A binder for a surface that mixes hydrocarbon with charge has to bury the nonpolar side chains while leaving the neighbouring acids and bases either water or a suitable partner. The target here, a HEAT repeat domain-containing protein from Pseudomonadota, posed this problem at a largely helical site where leucine, valine, isoleucine and tryptophan lay among arginines and glutamates.

Target sequence: MRSRNAVDAEGGFLVLQRIASNRVAELLAEFETETDEGVRCWLLELIGEARSPAGFDLFCEQFAVGRESLRNWGIRGLQLLATPEARSFLYERGLPRTPA

The starting design was a helical minibinder of 93 residues: SEEEEEEKLKKQVLELFEKAKEILKKYDEELAEEMEKFIEKVKSMEGGVREFLEYFLRNDAAEGIDPEGVDMSQEDKDELFRILIDLIKLAGR

This is the structural model for those sequences.
Amino acid sequence: MRSRNAVDAEGGFLVLQRIASNRVAELLAEFETETDEGVRCWLLELIGEARSPAGFDLFCEQFAVGRESLRNWGIRGLQLLATPEARSFLYERGLPRTPA
Amino acid sequence: SEEEEEEKLKKQVLELFEKAKEILKKYDEELAEEMEKFIEKVKSMEGGVREFLEYFLRNDAAEGIDPEGVDMSQEDKDELFRILIDLIKLAGR
């Protein structure tokens, strides 16, 4: 054990992430009311990591109307969700179905 | 000024990390010790706090302890969720 990486410190942080993944509806509501694009990108990233079908419509919307960063996080959200609907959406548009 | 903004960010991050540590201490001493390591790291930094916060928020999304397996009160879960949202707002702005 010569060095520790970020994984060694992940316990407390991951509890926060796990709490958030059980509250996707609240994350969606935060996204809806937030106006700062940087904060919206972080929320979209977190919603994507939750891998919840509740995020599907938002990911599709941000792909369609989001600026470059939000659009890319929408694509990644669909890739992480990996439901038949998400995979079909990506396929029909010539987008990769798995994250790069 | 940039120095004032960096010091303000550092102070805000430390305040949130301290709140999270105090909650986690009720349930798992090892988790609280890990948060203390993060607190000490941030205290020692002369800039780069935003980059560290981004790293903190991003690095553990894929793995972790399921909060459903921890007998944590709803009030503490609500507070930890609010802390996470506040950290995200600091990182994004």
């Amino acid at each position: 054990m010569r060095s520790r990486n970020a994984v060694d410190a992940e316990g407390g942080f991951l509890v926060l992430q796990r709490i958030a993944s059980n509250r996707v509806a609240e994350l969606l509501a935060e996204f809806e009311t937030e106006t700062d694009e940087g904060v919206r990108c972080w929320l979209l990233e977190l919603i994507g990591e939750a891998r919840s079908p509740a995020g599907f419509d938002l990911f599709c919307e941000q792909f369609a109307v989001g600026r470059e960063s939000l659009r890319n996080w929408g694509i990644r959200g669909l890739q992480l969700l990996a439901t038949p609907e998400a995979r079909s959406f990506l396929y029909e548009r010539g987008l990769p179905r798995t994250p790069a | 000024s940039e120095e004032e903004e960096e010091e303000k960010l550092k102070k805000q991050v430390l305040e949130l990390f301290e709140k999270a540590k105090e909650i986690l201490k009720k349930y798992d001493e090892e988790l609280a010790e890990e948060m203390e390591k993060f607190i000490e790291k941030v205290k020692s930094m002369e800039g780069g706090v935003r980059e560290f916060l981004e790293y903190f928020l991003r690095n553990d999304a894929a793995e972790g302890i399921d909060p459903e397996g921890v007998d944590m009160s709803q009030e503490d879960k609500d507070e930890l969720f609010r802390i996470l949202i506040d950290l995200i707002k600091l990182a994004g702005r």

All structures and outcomes were computed rather than measured, each effect resting on how a predicted interface was rated. Every trial was made on the best design so far, called the parent, and its substitutions were kept only if they improved on it.

Trial 1 made Arg58Leu + Lys77Trp. In binder helix 3, Arg58 lay against target Trp42 and formed a salt bridge with target Glu45, while Lys77 in helix 4 grazed target Ile19 and Arg23. The variant was predicted to bind far more weakly. Leu58 kept the same neighbours without the salt bridge, Trp77 rested on target Ile19, and the binder shifted. The lost charge pair was a plausible cause, although the bulky tryptophan may have contributed.

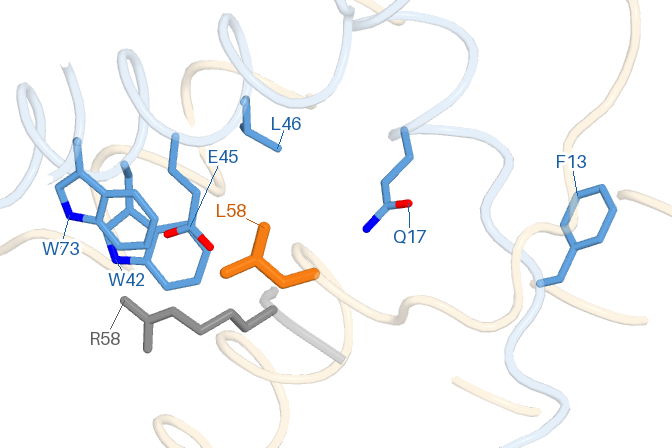
Arg58Leu, with the old side chain gray, the new one orange, and target residues including Trp42 and Glu45 blue. Throughout, dashed lines are the polar contacts of just the one model drawn; the text goes by what most predictions agree on, which may be fewer bonds.

Trial 2, Leu31Asn + Gly92Phe, changed a helix 2 leucine touching target Gly11 and a helix 4 glycine close to target Val39 and Trp42. A weaker binder was expected. Phe92 packed against both neighbours, but Asn31 had no lasting contact, and in the shifted complex binder Glu54 left target Trp42. The added ring apparently did not repay what was disturbed.

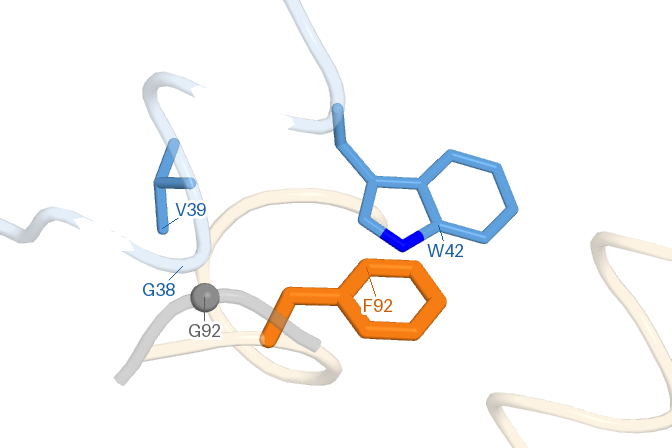
Gly92Phe beside target Gly38, Val39 and Trp42.

Trial 3 combined Glu34Phe + Arg58Glu + Gly64Ala + Phe81Gln. Glu34 touched target Ala9, Arg58 paired with target Glu45, and Gly64 brushed target Leu14. Phe81 in helix 4 spread across target Ile19, Ala20, Arg23, Glu26 and Leu27. Predicted binding was far weaker, and the binder could not be placed reliably. Setting an acid opposite target Glu45 and removing a well-packed ring were both likely liabilities.

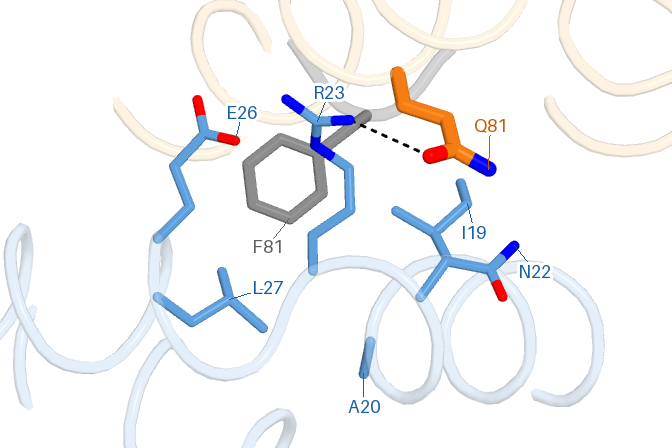
Phe81Gln with target Ile19, Arg23, Glu26 and Leu27.

In trial 4, Ala61Asn + Glu63Tyr + Pro67Asp + Arg93Asn, the first two positions only skimmed the target around Leu14. Loop residue Pro67 lay on target Val15, Arg18 and Ile19, and the terminal Arg93 paired with target Glu34. This design was expected to be a weaker binder. It shifted, with Asp67 touching target Arg18 and hydrogen bonding to target Asn22, and Asn93 scarcely engaged. Losing the proline's nonpolar contacts or the terminal salt bridge could have been responsible.

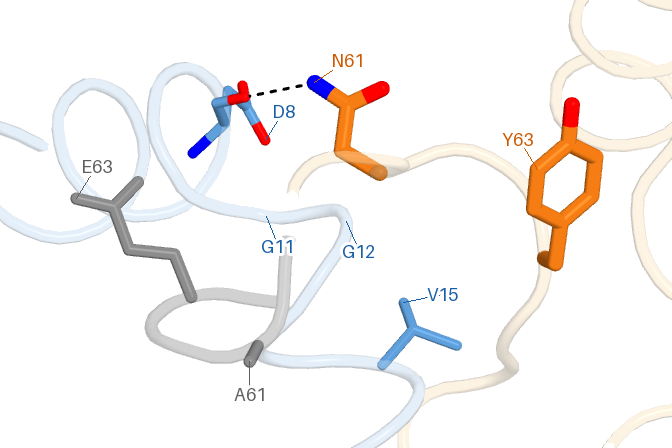
Ala61Asn + Glu63Tyr near target Gly11, Gly12 and Val15, with the old binder laid onto the new pose.

Trial 5 introduced Leu24Asn + Glu63Ile + Asp66Trp + Glu68His. Leu24 in helix 1 touched target Val15, Glu63 and Asp66 made only glancing contacts, and Glu68 hydrogen bonded to target Asn22. Predicted binding was essentially unchanged. The binder moved and Asn24 lost contact, but Trp66 covered target Val15 and Ile19, and His68 also reached that valine. New packing by the loop may have offset the losses.

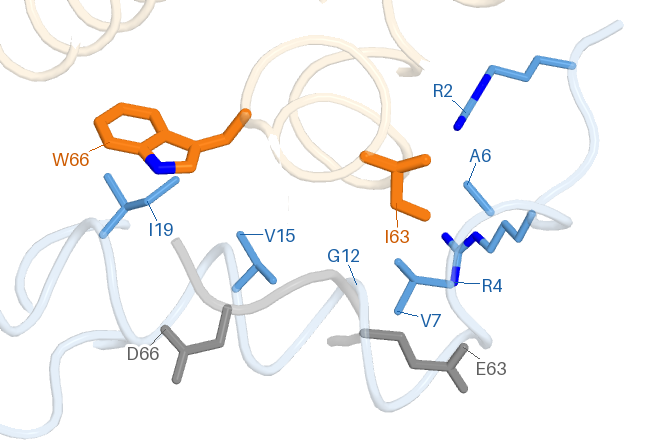
Glu63Ile + Asp66Trp near target Arg4, Val15 and Ile19, with the old binder superimposed on the new pose.

Trial 6, Leu57Gln + Gln74Ser, replaced a helix 3 leucine resting on target Trp42 and a helix 4 glutamine just within reach of target Arg23. The variant was predicted to bind more weakly. Gln57 touched target Trp42, Glu45 and Leu46, yet binder Arg58 left that tryptophan and binder Phe81 left target Ile19. An amide is costly to strip of water, so it probably suited this spot less well despite having more neighbours.

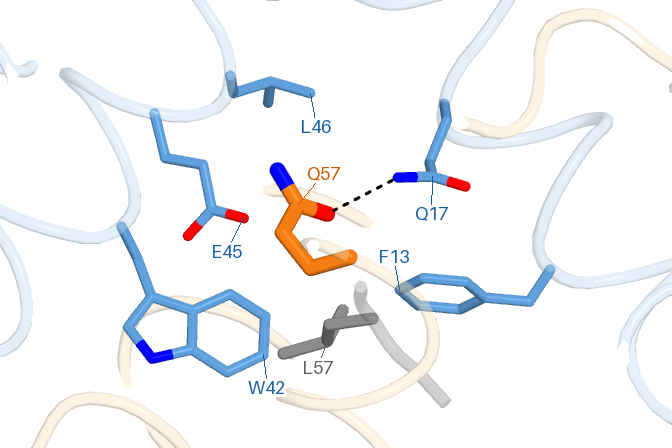
Leu57Gln beside target Trp42, Glu45 and Leu46.

Trial 7 tested Glu34Ala + Phe56Lys + Glu63Tyr + Gln74Glu. Glu34 in helix 2 touched target Ala9, Phe56 in helix 3 lay against target Phe13 and Leu16, and the other two were peripheral. A much weaker binder was expected. Of the new residues only Tyr63 even grazed the target, and binder Phe81 lost target Ile19. A charge replacing the ring at position 56 may have unsettled the packing, but that change was not isolated.

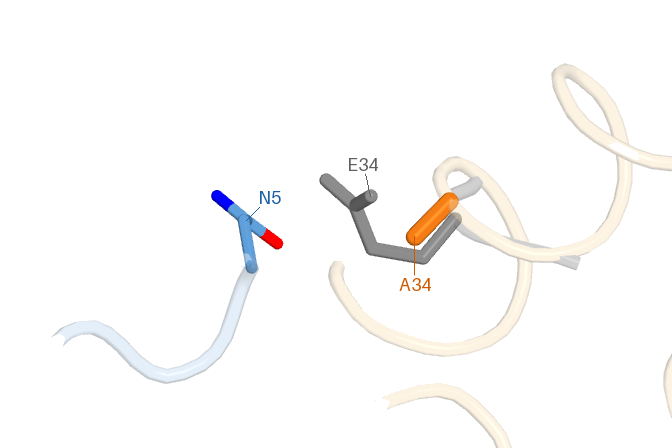
Glu34Ala and target Asn5, with the old binder laid onto the new pose.

Trial 8 made Phe56Trp + Leu84Phe, enlarging the ring that touched target Phe13 and Leu16 and the helix 4 leucine that touched target Leu46. The design was predicted to bind more tightly and became the parent. Phe84 spanned target Ile19 and Leu46, whereas Trp56 had no persistent target contact. The binder also shifted, and its loop residues Asp66 and Glu68 engaged target Arg18. The gain may have come from this reseating as much as from either new ring's own contacts.

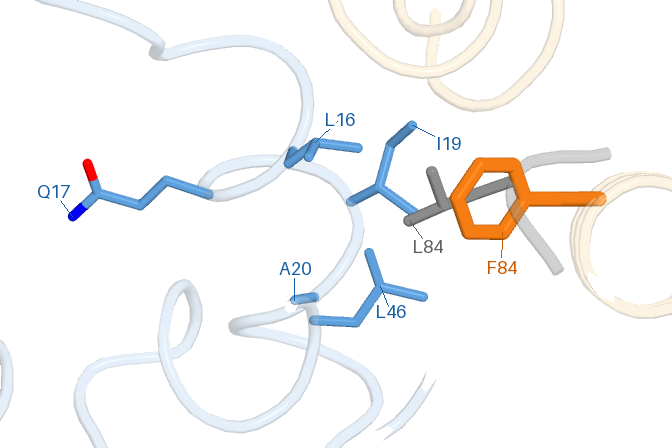
Leu84Phe among target Leu16, Ile19 and Leu46.

Trial 9, Asp66Glu + Phe84Leu, lengthened a loop acid paired with target Arg18 and removed the ring spanning target Ile19 and Leu46. The variant was expected to bind about as well as the parent. Glu66 moved onto target Ile19, and Leu84 only brushed the target. Unless the glutamate compensated, Phe84 alone was unlikely to explain the preceding gain, suggesting an indirect role for binder Trp56.

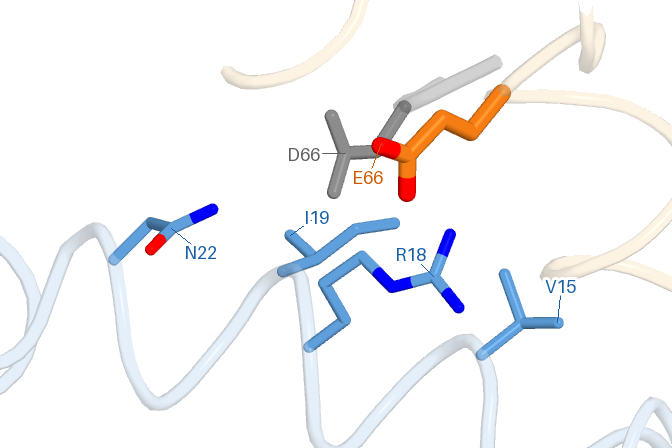
Asp66Glu near target Arg18 and Ile19.

In trial 10, Glu68Leu + Lys77Asp + Ile88Glu + Gly92Ala, the old Glu68 paired with target Arg18 and Lys77 made a backbone hydrogen bond with target Arg23. Ile88 in helix 4 sat on target Trp42 and Leu46, with Gly92 nearby. Binding was predicted to be far weaker, and no dependable arrangement of the complex emerged. Forcing a carboxylate into the nonpolar surroundings of position 88 was a likely cause, perhaps compounded by losing the loop's salt bridge.

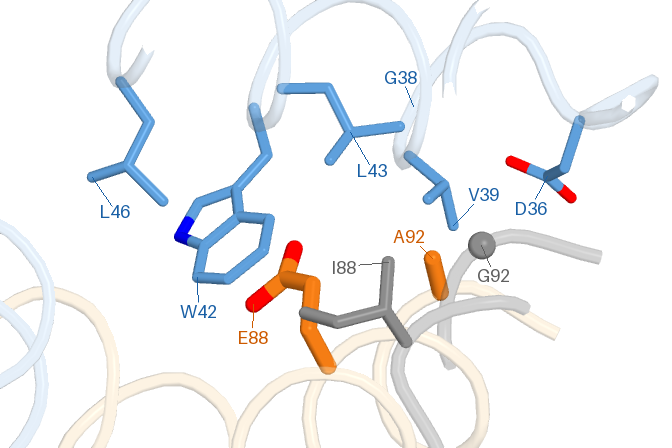
Ile88Glu + Gly92Ala with target Val39, Trp42, Leu43 and Leu46.

Trial 11 combined Leu57Met + Asp78Tyr + Phe81Leu + Phe84Ile. Leu57 touched target Trp42, Asp78 formed a salt bridge with target Arg23, and both phenylalanines met target Ile19. The result was expected to be a far weaker binder. All the new side chains found contacts, but the binder shifted, neither Leu81 nor Ile84 held target Ile19, and salt bridges from positions 66 and 78 disappeared. Hydrophobic character alone apparently could not replace matched shape and charge.

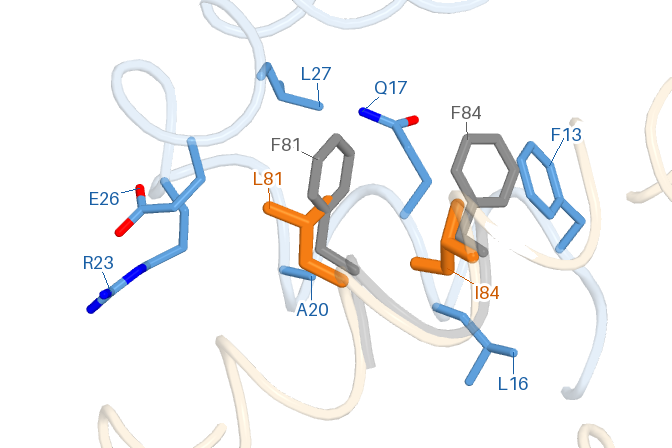
Phe81Leu + Phe84Ile near target Leu16, Ala20, Arg23 and Leu27, with the old binder overlaid on the new pose.

Trial 12 introduced Ala20Ile + Phe38Tyr + Asp60Ile + Ile88Val. Ala20 and Phe38, in helices 1 and 2, had no sustained target contact, Asp60 grazed target Val15, and Ile88 lay on target Trp42 and Leu46. Tighter binding was predicted, and all four substitutions passed into the new parent. Their own contacts stayed as before, although binder Ala62 now reached target Ile19. The contacts did little to explain the gain; better packing within the binder was one possibility.

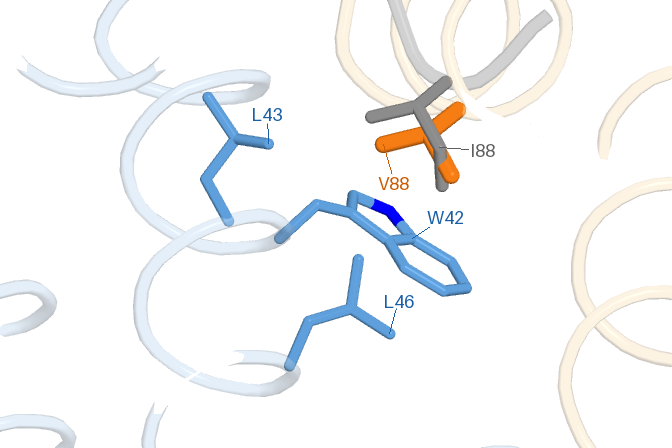
Ile88Val against target Trp42, Leu43 and Leu46.

Trial 13 was Tyr55Leu + Leu57Glu + Ile60Leu + Ile85Val. On the target, these binder residues respectively touched Met1, rested on Trp42, brushed Val15 and lay against Glu30. The variant was predicted to bind much more weakly. Val85 kept its contact, but Leu55 and Leu60 disengaged and Glu57 hardly reached target Trp42. Together with trial 6, this suggested that position 57 needed a nonpolar side chain, though neither trial changed it alone.

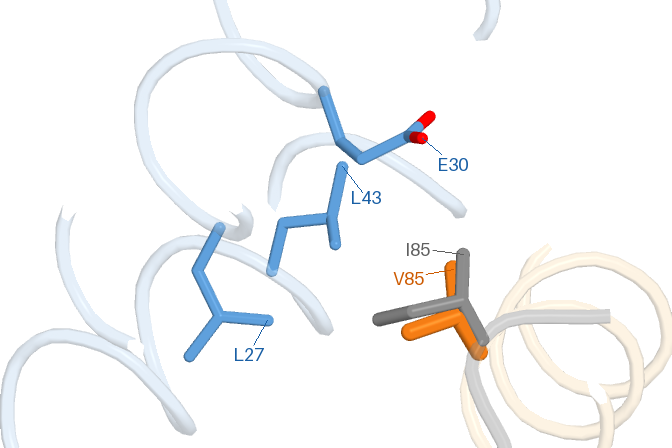
Ile85Val beside target Leu27, Glu30 and Leu43.

Trial 14 made Arg58Gln + Asn59Thr + Asp66Glu + Pro67Asp. Arg58 and Asp66 formed salt bridges with target Glu45 and Arg18 respectively, while Asn59 and Pro67 touched the target only lightly. Predicted binding fell far below the parent's. Gln58 lay against target Arg4 and Trp42, and Glu66 against target Arg18, but both bridges were gone. Since Asp66Glu had been tolerated in trial 9, the lost arginine and the acid at position 67 were likelier causes.

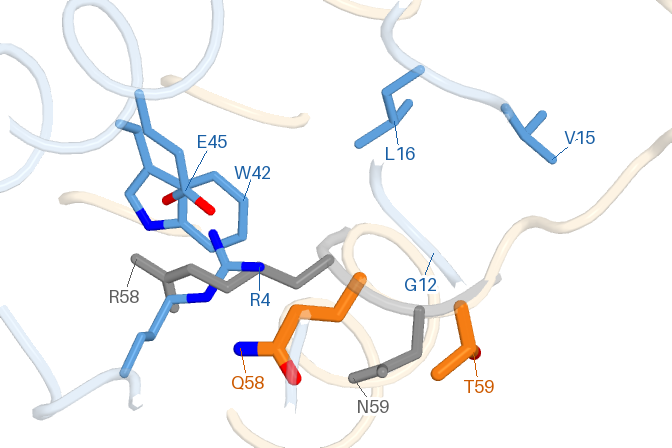
Arg58Gln + Asn59Thr with target Arg4, Gly12, Trp42 and Glu45.

In trial 15, Glu63Asp + Glu68Pro + Phe84Gln + Lys89Glu, only Glu63 began without a target partner. Glu68 paired with target Arg18, Phe84 spanned target Ile19 and Leu46, and Lys89 paired with target Glu30. This was expected to be a far weaker binder. Asp63 took over the pairing with target Arg18, but Gln84 lost target Leu46 and Glu89 faced target Glu30 and Glu34 in a shifted complex. Charge repulsion and poorer nonpolar packing probably acted together.

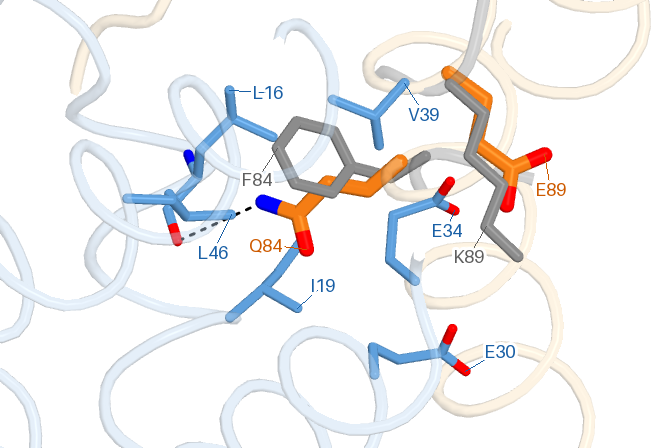
Phe84Gln + Lys89Glu among target Ile19, Glu30, Glu34 and Leu46.

Trial 16 tested Lys11Arg + Lys37Glu + Glu54Asp + Ala61Ser. Neither lysine engaged the target, Glu54 leaned on target Trp42, and Ala61 skimmed target Val15 and Ile19. No appreciable change in binding was predicted. Asp54 hydrogen bonded to the tryptophan instead, and binder Arg93 left target Asp36. These substitutions were presumably too mild or too remote to matter.

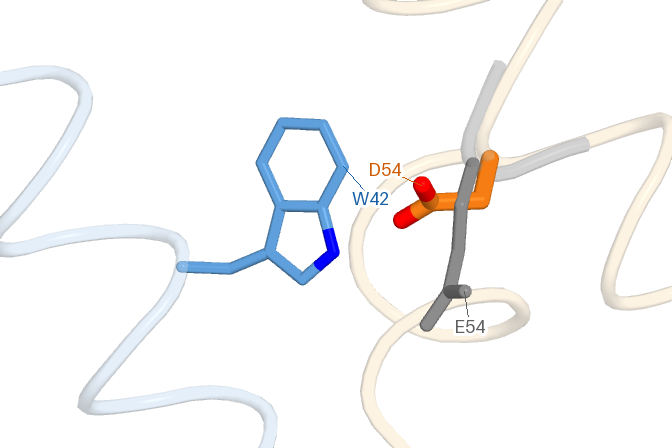
Glu54Asp beside target Trp42.

Trial 17, Arg58Val + Arg93Lys, changed the partner of target Glu45 and the terminal residue lying on target Asp36. The design was predicted to bind more weakly. Val58 touched target Arg4, Gly12 and Trp42, and Lys93 added contacts with target Arg2 and Val39. However, the salt bridges from binder positions 58 and 66 were lost, again suggesting that extra packing did not make up for charge pairing.

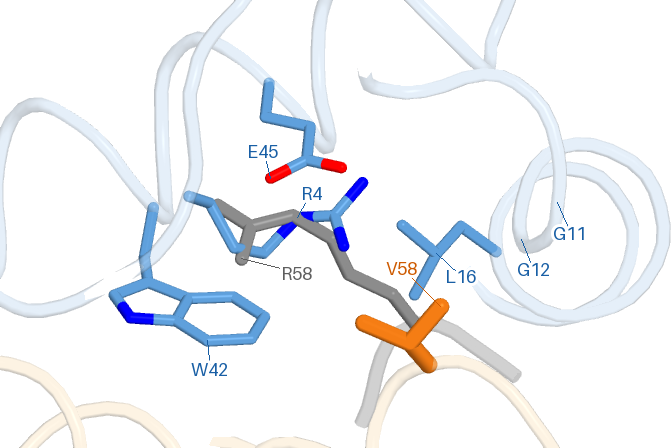
Arg58Val with target Arg4, Gly12, Trp42 and Glu45.

The best design was the parent established in trial 12, carrying Ala20Ile + Phe38Tyr + Phe56Trp + Asp60Ile + Leu84Phe + Ile88Val. It was expected to be a far stronger binder than the starting design, and its interface was modelled with confidence.

Final sequence: SEEEEEEKLKKQVLELFEKIKEILKKYDEELAEEMEKYIEKVKSMEGGVREFLEYWLRNIAAEGIDPEGVDMSQEDKDELFRIFIDLVKLAGR

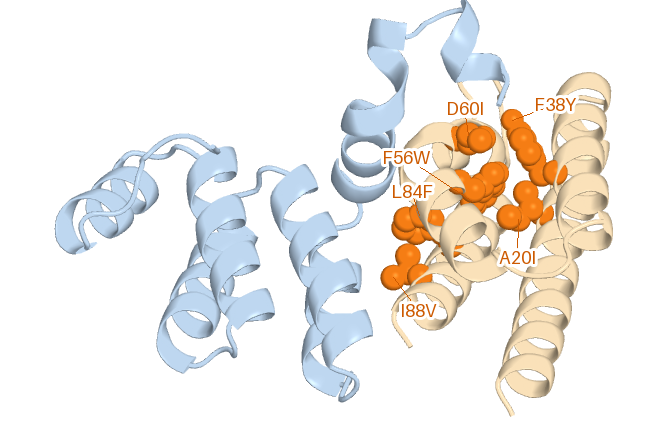
The whole final complex, with the target pale blue, the binder pale orange, and side chains that differ from the start as orange spheres.

For this target, the predictions favored a nonpolar face built from binder helices 3 and 4. Leu57, Val88 and Ala91 gathered around target Trp42, while Ala62, Ile65, Phe81 and Phe84 covered target Ile19. An aromatic ring appeared preferable at position 81, whereas 84 accepted phenylalanine or leucine, and 88 isoleucine or valine. Trp56, Ile20, Tyr38 and Ile60 accompanied the gains with little or no target contact, and none could be credited individually.

Around that face, the predictions favored complementary charges: Arg58 for target Glu45, Asp78 for target Arg23, Lys89 for target Glu30 and, less strictly, loop acids at 66 and 68 for target Arg18. Although substitutions always came in groups, the pattern argued against replacing Arg58, putting polar side chains at 57, 81, 84 or 88, placing lysine at 56 or an acid at 67 or 89, and giving up salt bridges merely to add contact.